# A helical minibinder against a phage head closure protein

A tryptophan on one of the strands of the phage head closure protein marked the binding site, together with a serine- and proline-containing loop and several basic side chains. Every structure and binding outcome described here was computed, and none was measured.

Target sequence: MKIKPIGLFNRRLEAQNLTRTRNDSGGFDETWDTIYTTWAYVGPVRSWRQLQQLQNVQTNSYEVQIRYSPSHEVNKDIRFLYEGKVLILNSREEVTEGRKRFIVMTLIEQV

Starting minibinder, 77 residues: GEDEIILYFDRLLQEAEKATRKGQLRLVDEAARRFGVSKKDAERLKRRIRRAKKLGEVMAALMNLLDIALEVYEANQ

Backbone model:
Amino acid sequence: MKIKPIGLFNRRLEAQNLTRTRNDSGGFDETWDTIYTTWAYVGPVRSWRQLQQLQNVQTNSYEVQIRYSPSHEVNKDIRFLYEGKVLILNSREEVTEGRKRFIVMTLIEQV
Amino acid sequence: GEDEIILYFDRLLQEAEKATRKGQLRLVDEAARRFGVSKKDAERLKRRIRRAKKLGEVMAALMNLLDIALEVYEANQ
Repeated sequence: MKIKPIGLFNRRLEAQNLTRTRNDSGGFDETWDTIYTTWAYVGPVRSWRQLQQLQNVQTNSYEVQIRYSPSHEVNKDIRFLYEGKVLILNSREEVTEGRKRFIVMTLIEQV
Repeated sequence: GEDEIILYFDRLLQEAEKATRKGQLRLVDEAARRFGVSKKDAERLKRRIRRAKKLGEVMAALMNLLDIALEVYEANQ
């Protein structure tokens, strides 16, 4: 996995987690709460092999890279807001390059 | 350790988002002093910040400062 030059980590992402709160009817109300914002590389998914692996892919898919941080959790309940778009986590991988740690993700635009 | 340096820079980036350009340059100097980053590297990064037209360019320079800080830390272990 190739990490992009850090100068290209110049796009703003807002990370949100799903929060469920019990309601008066015995079910749950769901909200998306911002847990952090971060700077990232954001680019289109470029490989035909990657596109074939994204069997449920909507029209727009993104390769997204962020620098690792203990305070920037990427869990199963995460989504990202990017330039007015809602991006859903399809996959994530921690990648180490030298001593630098990154999280590489494929995000899919939710329409 | 490395996590402490990374967390310092998470806060530094947040502060830089709200800072004036002059404040951003001060944050570089403060971090460079704290983590032993050379004057040469700090001045190079400050020149990039002075010329930055978008906030993302400032953030990229600060991420490079983090890279250097981690390299200095590793070299001193």

The binder's first helix lay along the target's Tyr68 to Ser71 loop, while its fourth helix met the target's Trp39, Arg67, Arg99 and Lys100. Each variant was made from, and compared with, the best design so far, called the parent sequence.

## The tryptophan patch and the scaffold behind it

The first variant put alanine in place of Leu55, which rested on the target's Trp39, and leucine in place of Ala60, which lay against the target's Gly7. Predicted affinity fell. Leu60 added contact with the target's Ile6, but Ala55 hardly reached the tryptophan, and the binder's Leu66 left the target's Arg67. The packing gained probably did not repay the packing lost.

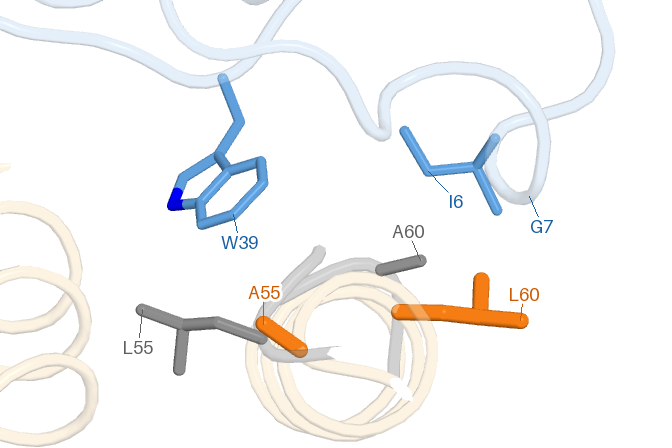
Leucine in place of Ala60 and alanine in place of Leu55, with old side chains gray, new ones orange, and the target's Ile6, Gly7 and Trp39 blue. Only one of the repeated predictions is pictured each time, with dashes for its possible hydrogen bonds; the description keeps to bonds found in a majority of the models.

Next came tyrosine in place of Leu45, in the third helix, and glutamate in place of Lys54, in a loop; neither old residue had a lasting contact with the target. This was a better predicted binder and became the parent sequence. The new side chains also stayed clear of the target, so contacts did not explain the gain.

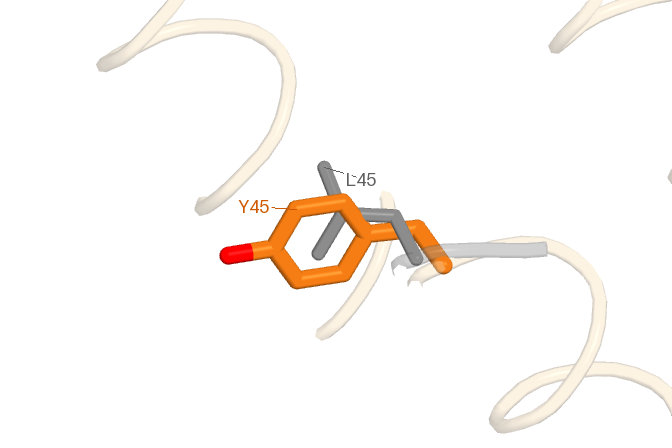
Tyrosine in place of Leu45, with no target residue near enough to draw.

## The basic side chains

Glycine went in place of both Glu2, which formed a salt bridge with the target's Arg99, and Asn64, which grazed the target's Ile6. Predicted affinity fell. The bridge disappeared, while position 64 kept its marginal contact. Glycine's flexibility may have destabilized both helices.

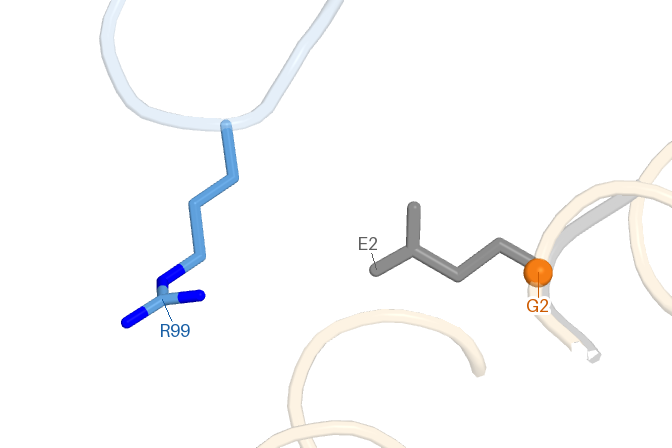
Glycine in place of Glu2, beside the target's Arg99.

Arginine in place of Leu55, on the target's Trp39, came with glutamine in place of Glu74, which lay along the target's Arg99 and paired with its charge. The result was a poorer predicted binder. Both new residues still touched their partners, but Arg99 lost its salt bridges to binder positions 74 and 2. Weaker charge pairing was one plausible cause.

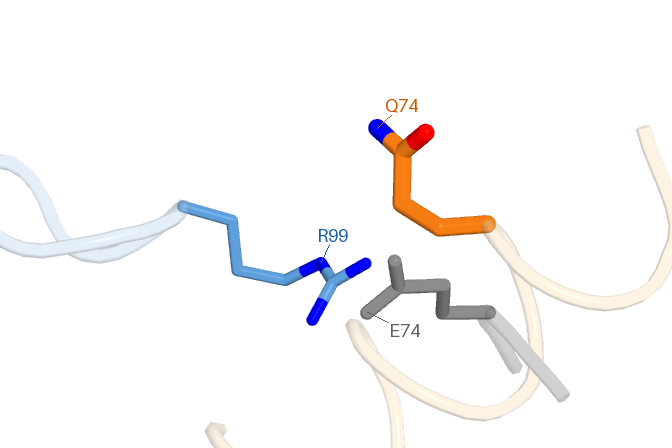
Glutamine in place of Glu74, beside the target's Arg99.

Another variant had glycine in place of Asp3, which touched the target's Pro70, and serine in place of Asp67, which bridged the target's Arg67 and Lys100. Predicted affinity fell sharply, and the binder could not be placed reliably. A neutral serine cannot balance two positive charges, which made it the likelier culprit.

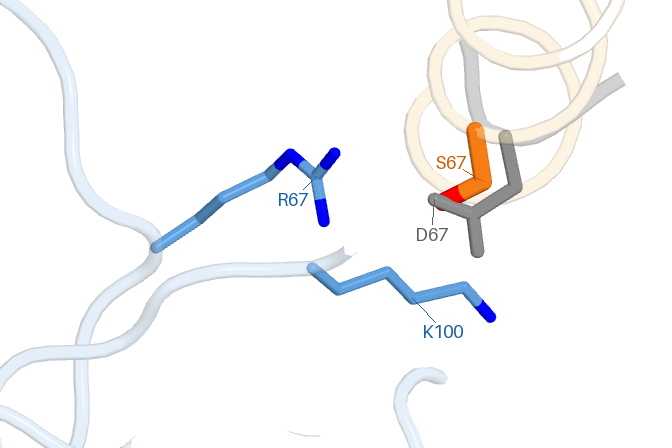
Serine in place of Asp67, with the target's Arg67 and Lys100.

## The first helix and the serine loop

Alanine was put in place of both the binder's Ile6, which lay across the target's Tyr68, Ser69 and Pro70, and Glu74, the partner of the target's Arg99. This was a far poorer predicted binder. Ala6 only brushed Tyr68 and Ser69, and Ala74 touched Arg99 without a salt bridge. Both losses probably contributed.

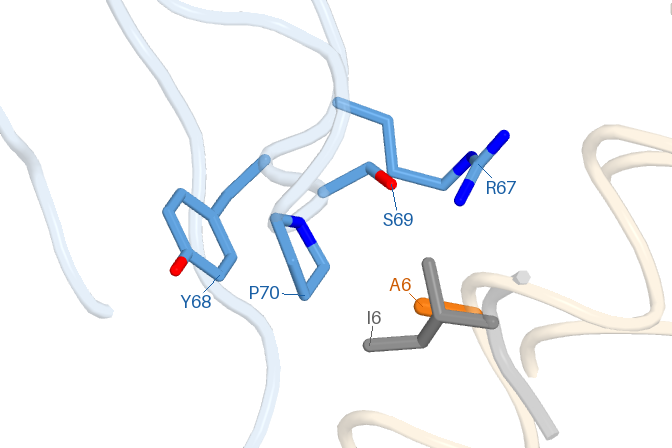
Alanine in place of the binder's Ile6, facing the target's Arg67, Tyr68, Ser69 and Pro70.

The binder's Asp10 hydrogen-bonded to the target's Ser69 and Ser71, while its Glu17 paired with the target's Arg12 and leaned on Trp39. With tyrosine in place of Asp10 and arginine in place of Glu17, predicted affinity fell steeply. No dependable pose emerged. The ring may have been too large for the loop, and the arginine would be expected to repel Arg12.

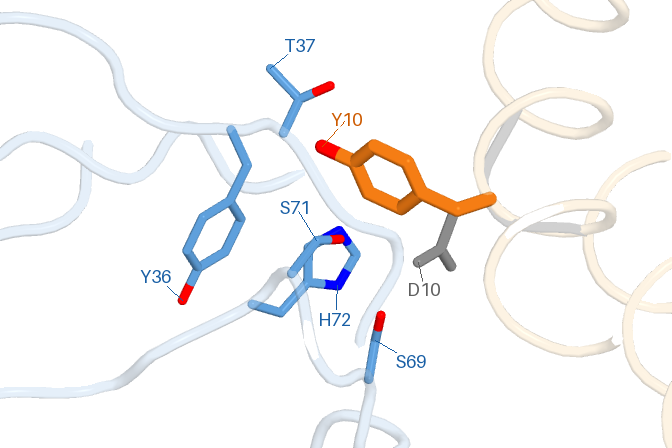
Tyrosine in place of Asp10, overlaid on the parent's pose near the target's Thr37, Ser69, Ser71 and His72.

## Across the two contact helices

Tyrosine in place of Ala60, against the target's Gly7, was combined with glutamate in place of Leu70, which skimmed the target's Arg67. The variant was a much poorer predicted binder, with an uncertain placement. Alanine against glycine implies a close approach, probably too close for an aromatic ring, though the glutamate could have shared the blame.

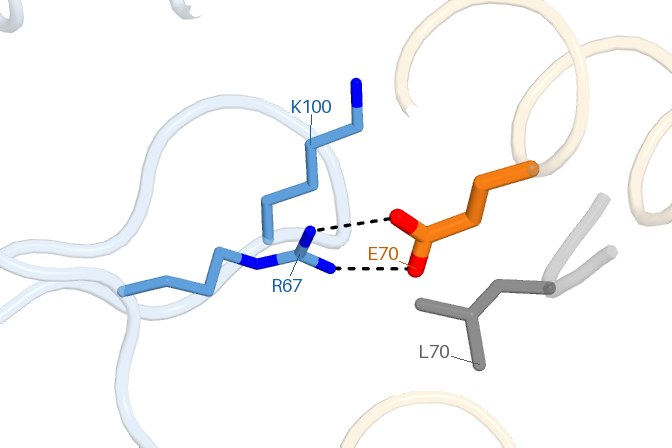
Glutamate in place of Leu70, near the target's Arg67 and Lys100.

Alanine then went in place of Leu7, which covered the target's Pro70 and Ser71, and proline in place of Glu17, which met the target's Arg12 and Trp39. Predicted affinity fell a long way, leaving no clear binding mode. Beyond the likely loss of those contacts, proline lacks a backbone amide hydrogen and may have distorted the first helix.

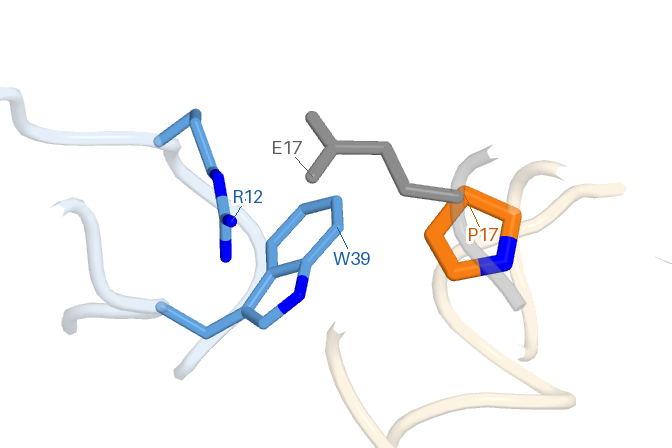
Proline in place of Glu17, with the target's Arg12 and Trp39.

Valine in place of the binder's Ile6, on the target's Tyr68 to Pro70 stretch, accompanied proline in place of Asp67, the partner of the target's Arg67 and Lys100. A far poorer predicted binder resulted, without a trustworthy pose. Valine is only one carbon smaller, so suspicion fell mainly on the proline, which removed a charge and could have kinked the fourth helix.

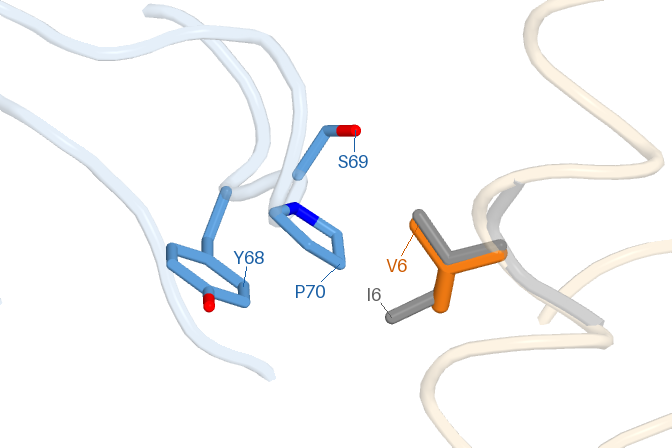
Valine in place of the binder's Ile6, overlaid on the parent's pose against the target's Tyr68, Ser69 and Pro70.

Arginine in place of Glu17, by the target's Arg12 and Trp39, recurred with tryptophan in place of Leu70, at the fringe of the target's Arg67. The fall in predicted affinity was large, and the complex was poorly defined. Repulsion from Arg12 fitted both Arg17 variants, although each also introduced a bulky ring elsewhere.

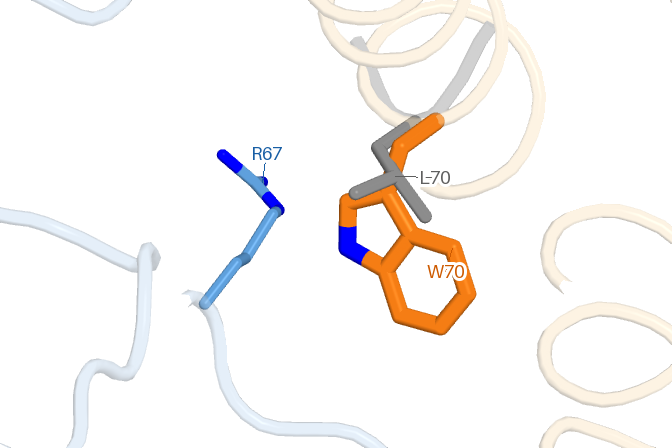
Tryptophan in place of Leu70, overlaid on the parent's pose beside the target's Arg67.

The next pairing was leucine in place of Glu2, which bridged to the target's Arg99, and tryptophan in place of Ala60, on the target's Gly7. Predicted affinity fell heavily, and no convincing arrangement was found. As with tyrosine, crowding at binder position 60 seemed likely.

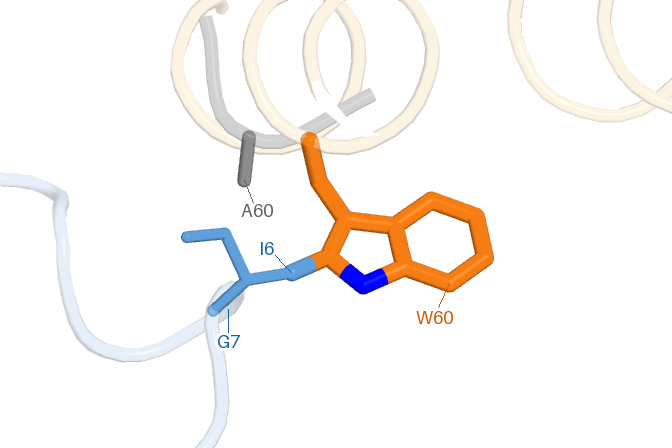
Tryptophan in place of Ala60, by the target's Ile6 and Gly7.

## The serine pair and the tryptophan ring

Glutamine went in place of Asp10, which bonded to the target's Ser69 and Ser71, and valine in place of Met59, which lay on the target's Trp39. This was a far poorer predicted binder. Yet Gln10 kept both serines and reached the target's His72, and Val59 still met the tryptophan, although the binder's Ile6 slipped off the target's Pro70. The missing charge, or valine's shorter reach and weaker helix preference, may have mattered.

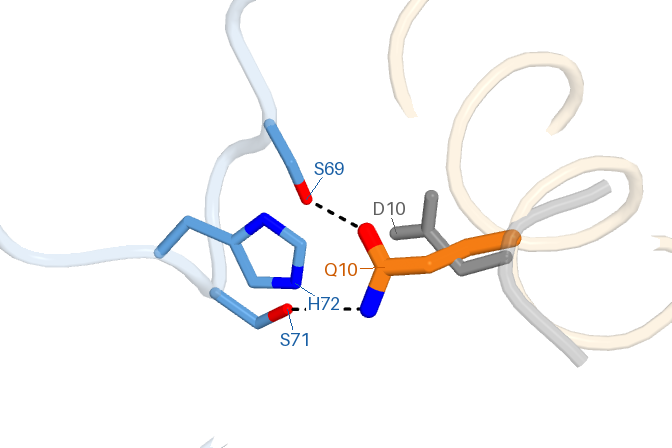
Glutamine in place of Asp10, with the target's Ser69, Ser71 and His72.

With aspartate in place of Met59, on the target's Trp39, and asparagine in place of Leu66, against the target's Arg67, predicted affinity fell sharply. The binder's position became unclear. Both substitutions put short polar groups where nonpolar ones had packed, and burying them was probably costly.

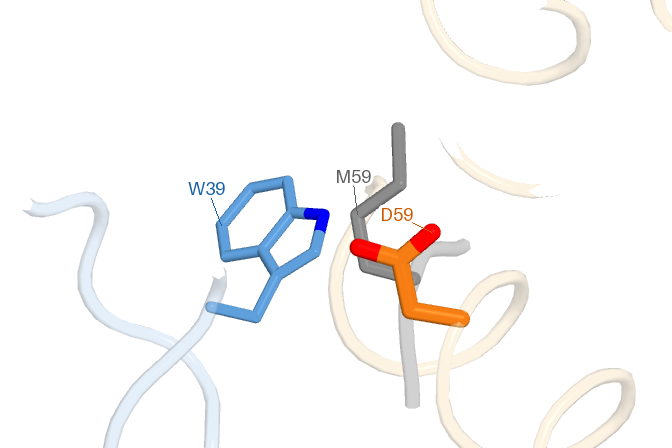
Aspartate in place of Met59, beside the target's Trp39.

Glutamate in place of Asp10, at the target's two serines, came with phenylalanine in place of Leu66, on the target's Arg67. The variant was a poorer predicted binder. Glu10 held both serines and pressed against the target's Ser69 and His72, Phe66 stayed on Arg67, and the binder's Glu2 lost its salt bridge. The larger side chains perhaps fitted less well despite their similar chemistry.

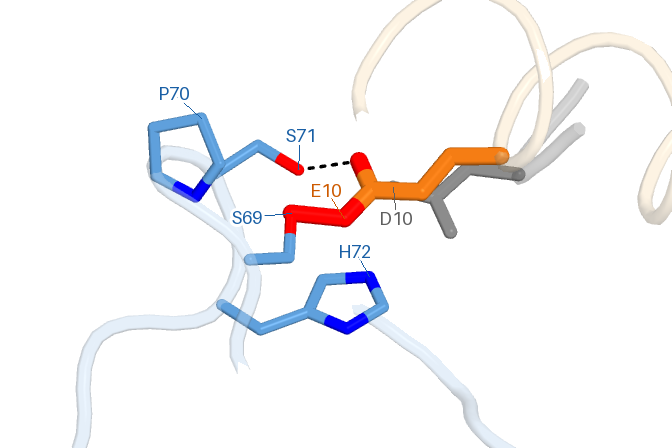
Glutamate in place of Asp10, with the target's Ser69, Pro70, Ser71 and His72.

Threonine in place of Asp10, again at the serines, was joined by tyrosine in place of Asp67, which paired with the target's Arg67 and Lys100. Predicted affinity fell greatly, and no reliable complex was modelled. Removing an acidic anchor from each contact helix was the likely reason.

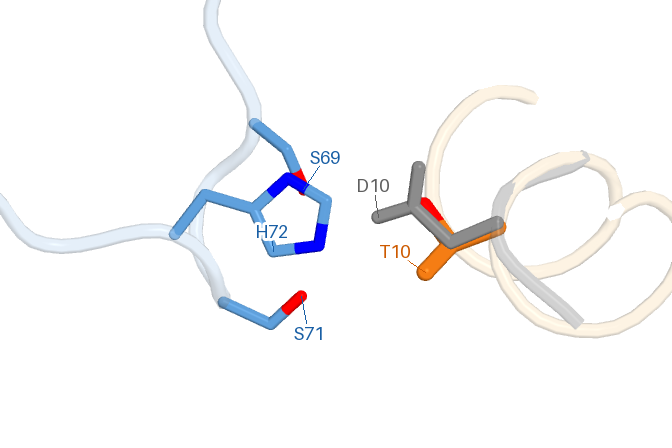
Threonine in place of Asp10, overlaid on the parent's pose near the target's Ser69, Ser71 and His72.

## Beside and within the contact face

Lysine went in place of Leu13, in the first helix, and alanine in place of Ile68, in the fourth; neither old residue touched the target consistently. Predicted affinity rose, and this variant became the parent sequence. Neither new residue made steady contact, and the binder's Glu2 lost its bridge to the target's Arg99, so the contacts left the improvement unexplained.

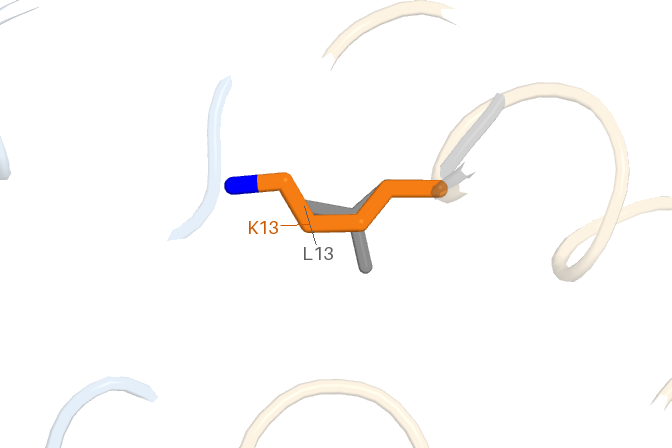
Lysine in place of Leu13, with no target residue close enough to show.

That parent received asparagine in place of Asp10, bonded to the target's Ser69 and Ser71, and valine in place of Met59, on the target's Trp39. The result was a much poorer predicted binder. Asn10 held only Ser69, while Val59 remained on the ring. A neutral amide probably suited the serines less well than a carboxylate, but both amides at this position came with Val59, so the effects could not be separated.

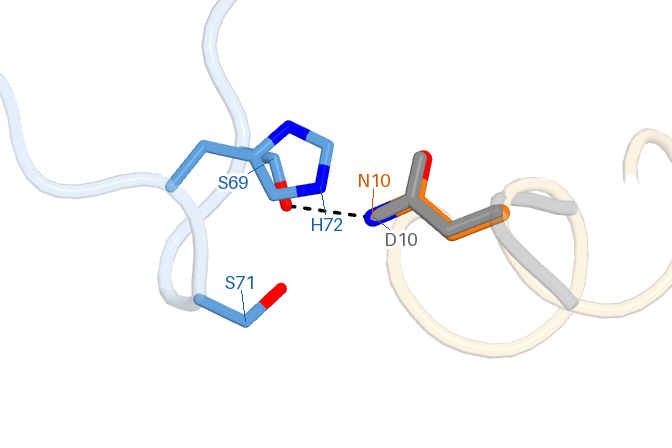
Asparagine in place of Asp10, with the target's Ser69, Ser71 and His72.

## The whole interface

The best design carried Tyr45, Glu54, Lys13 and Ala68. It was a far better predicted binder than the start, with a confidently modelled interface, although none of these residues steadily touched the target.

Final sequence: GEDEIILYFDRLKQEAEKATRKGQLRLVDEAARRFGVSKKDAERYKRRIRRAKELGEVMAALMNLLDAALEVYEANQ

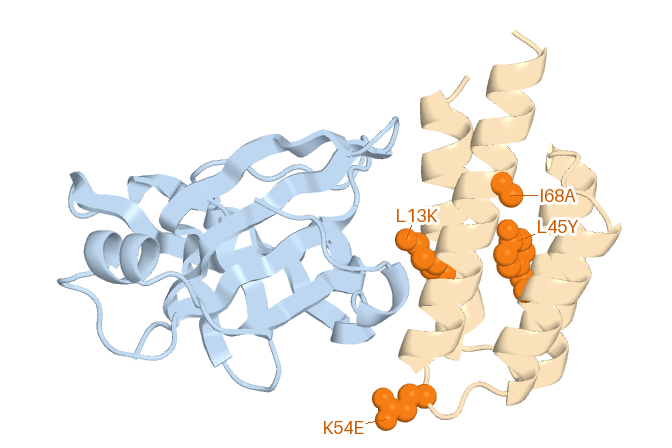
The final complex, with the target pale blue, the binder pale orange and side chains that differ from the start as orange spheres.

Because substitutions came in pairs, the preferences of single positions remained inferences. The predictions favored acidic binder residues at the polar sites: Asp10 for the target's Ser69 and Ser71, Glu17 for its Arg12, Asp67 for its Arg67 and Lys100, and Glu74 for its Arg99. The bridge from the binder's Glu2 appeared dispensable. They also favored aliphatic side chains and methionines for packing: Ile6 and Leu7 around the target's Pro70, Leu55 and Met59 on its Trp39, and Leu66 on its Arg67. The binder's Met63, never varied, covered the target's Ile6 and Phe9.

The predictions disfavored neutralizing or reversing those acids, enlarging the binder's Ala60, trimming its packing residues or making them polar, and putting glycine or proline in its contact helices. They favored keeping this face intact and varying the positions away from it.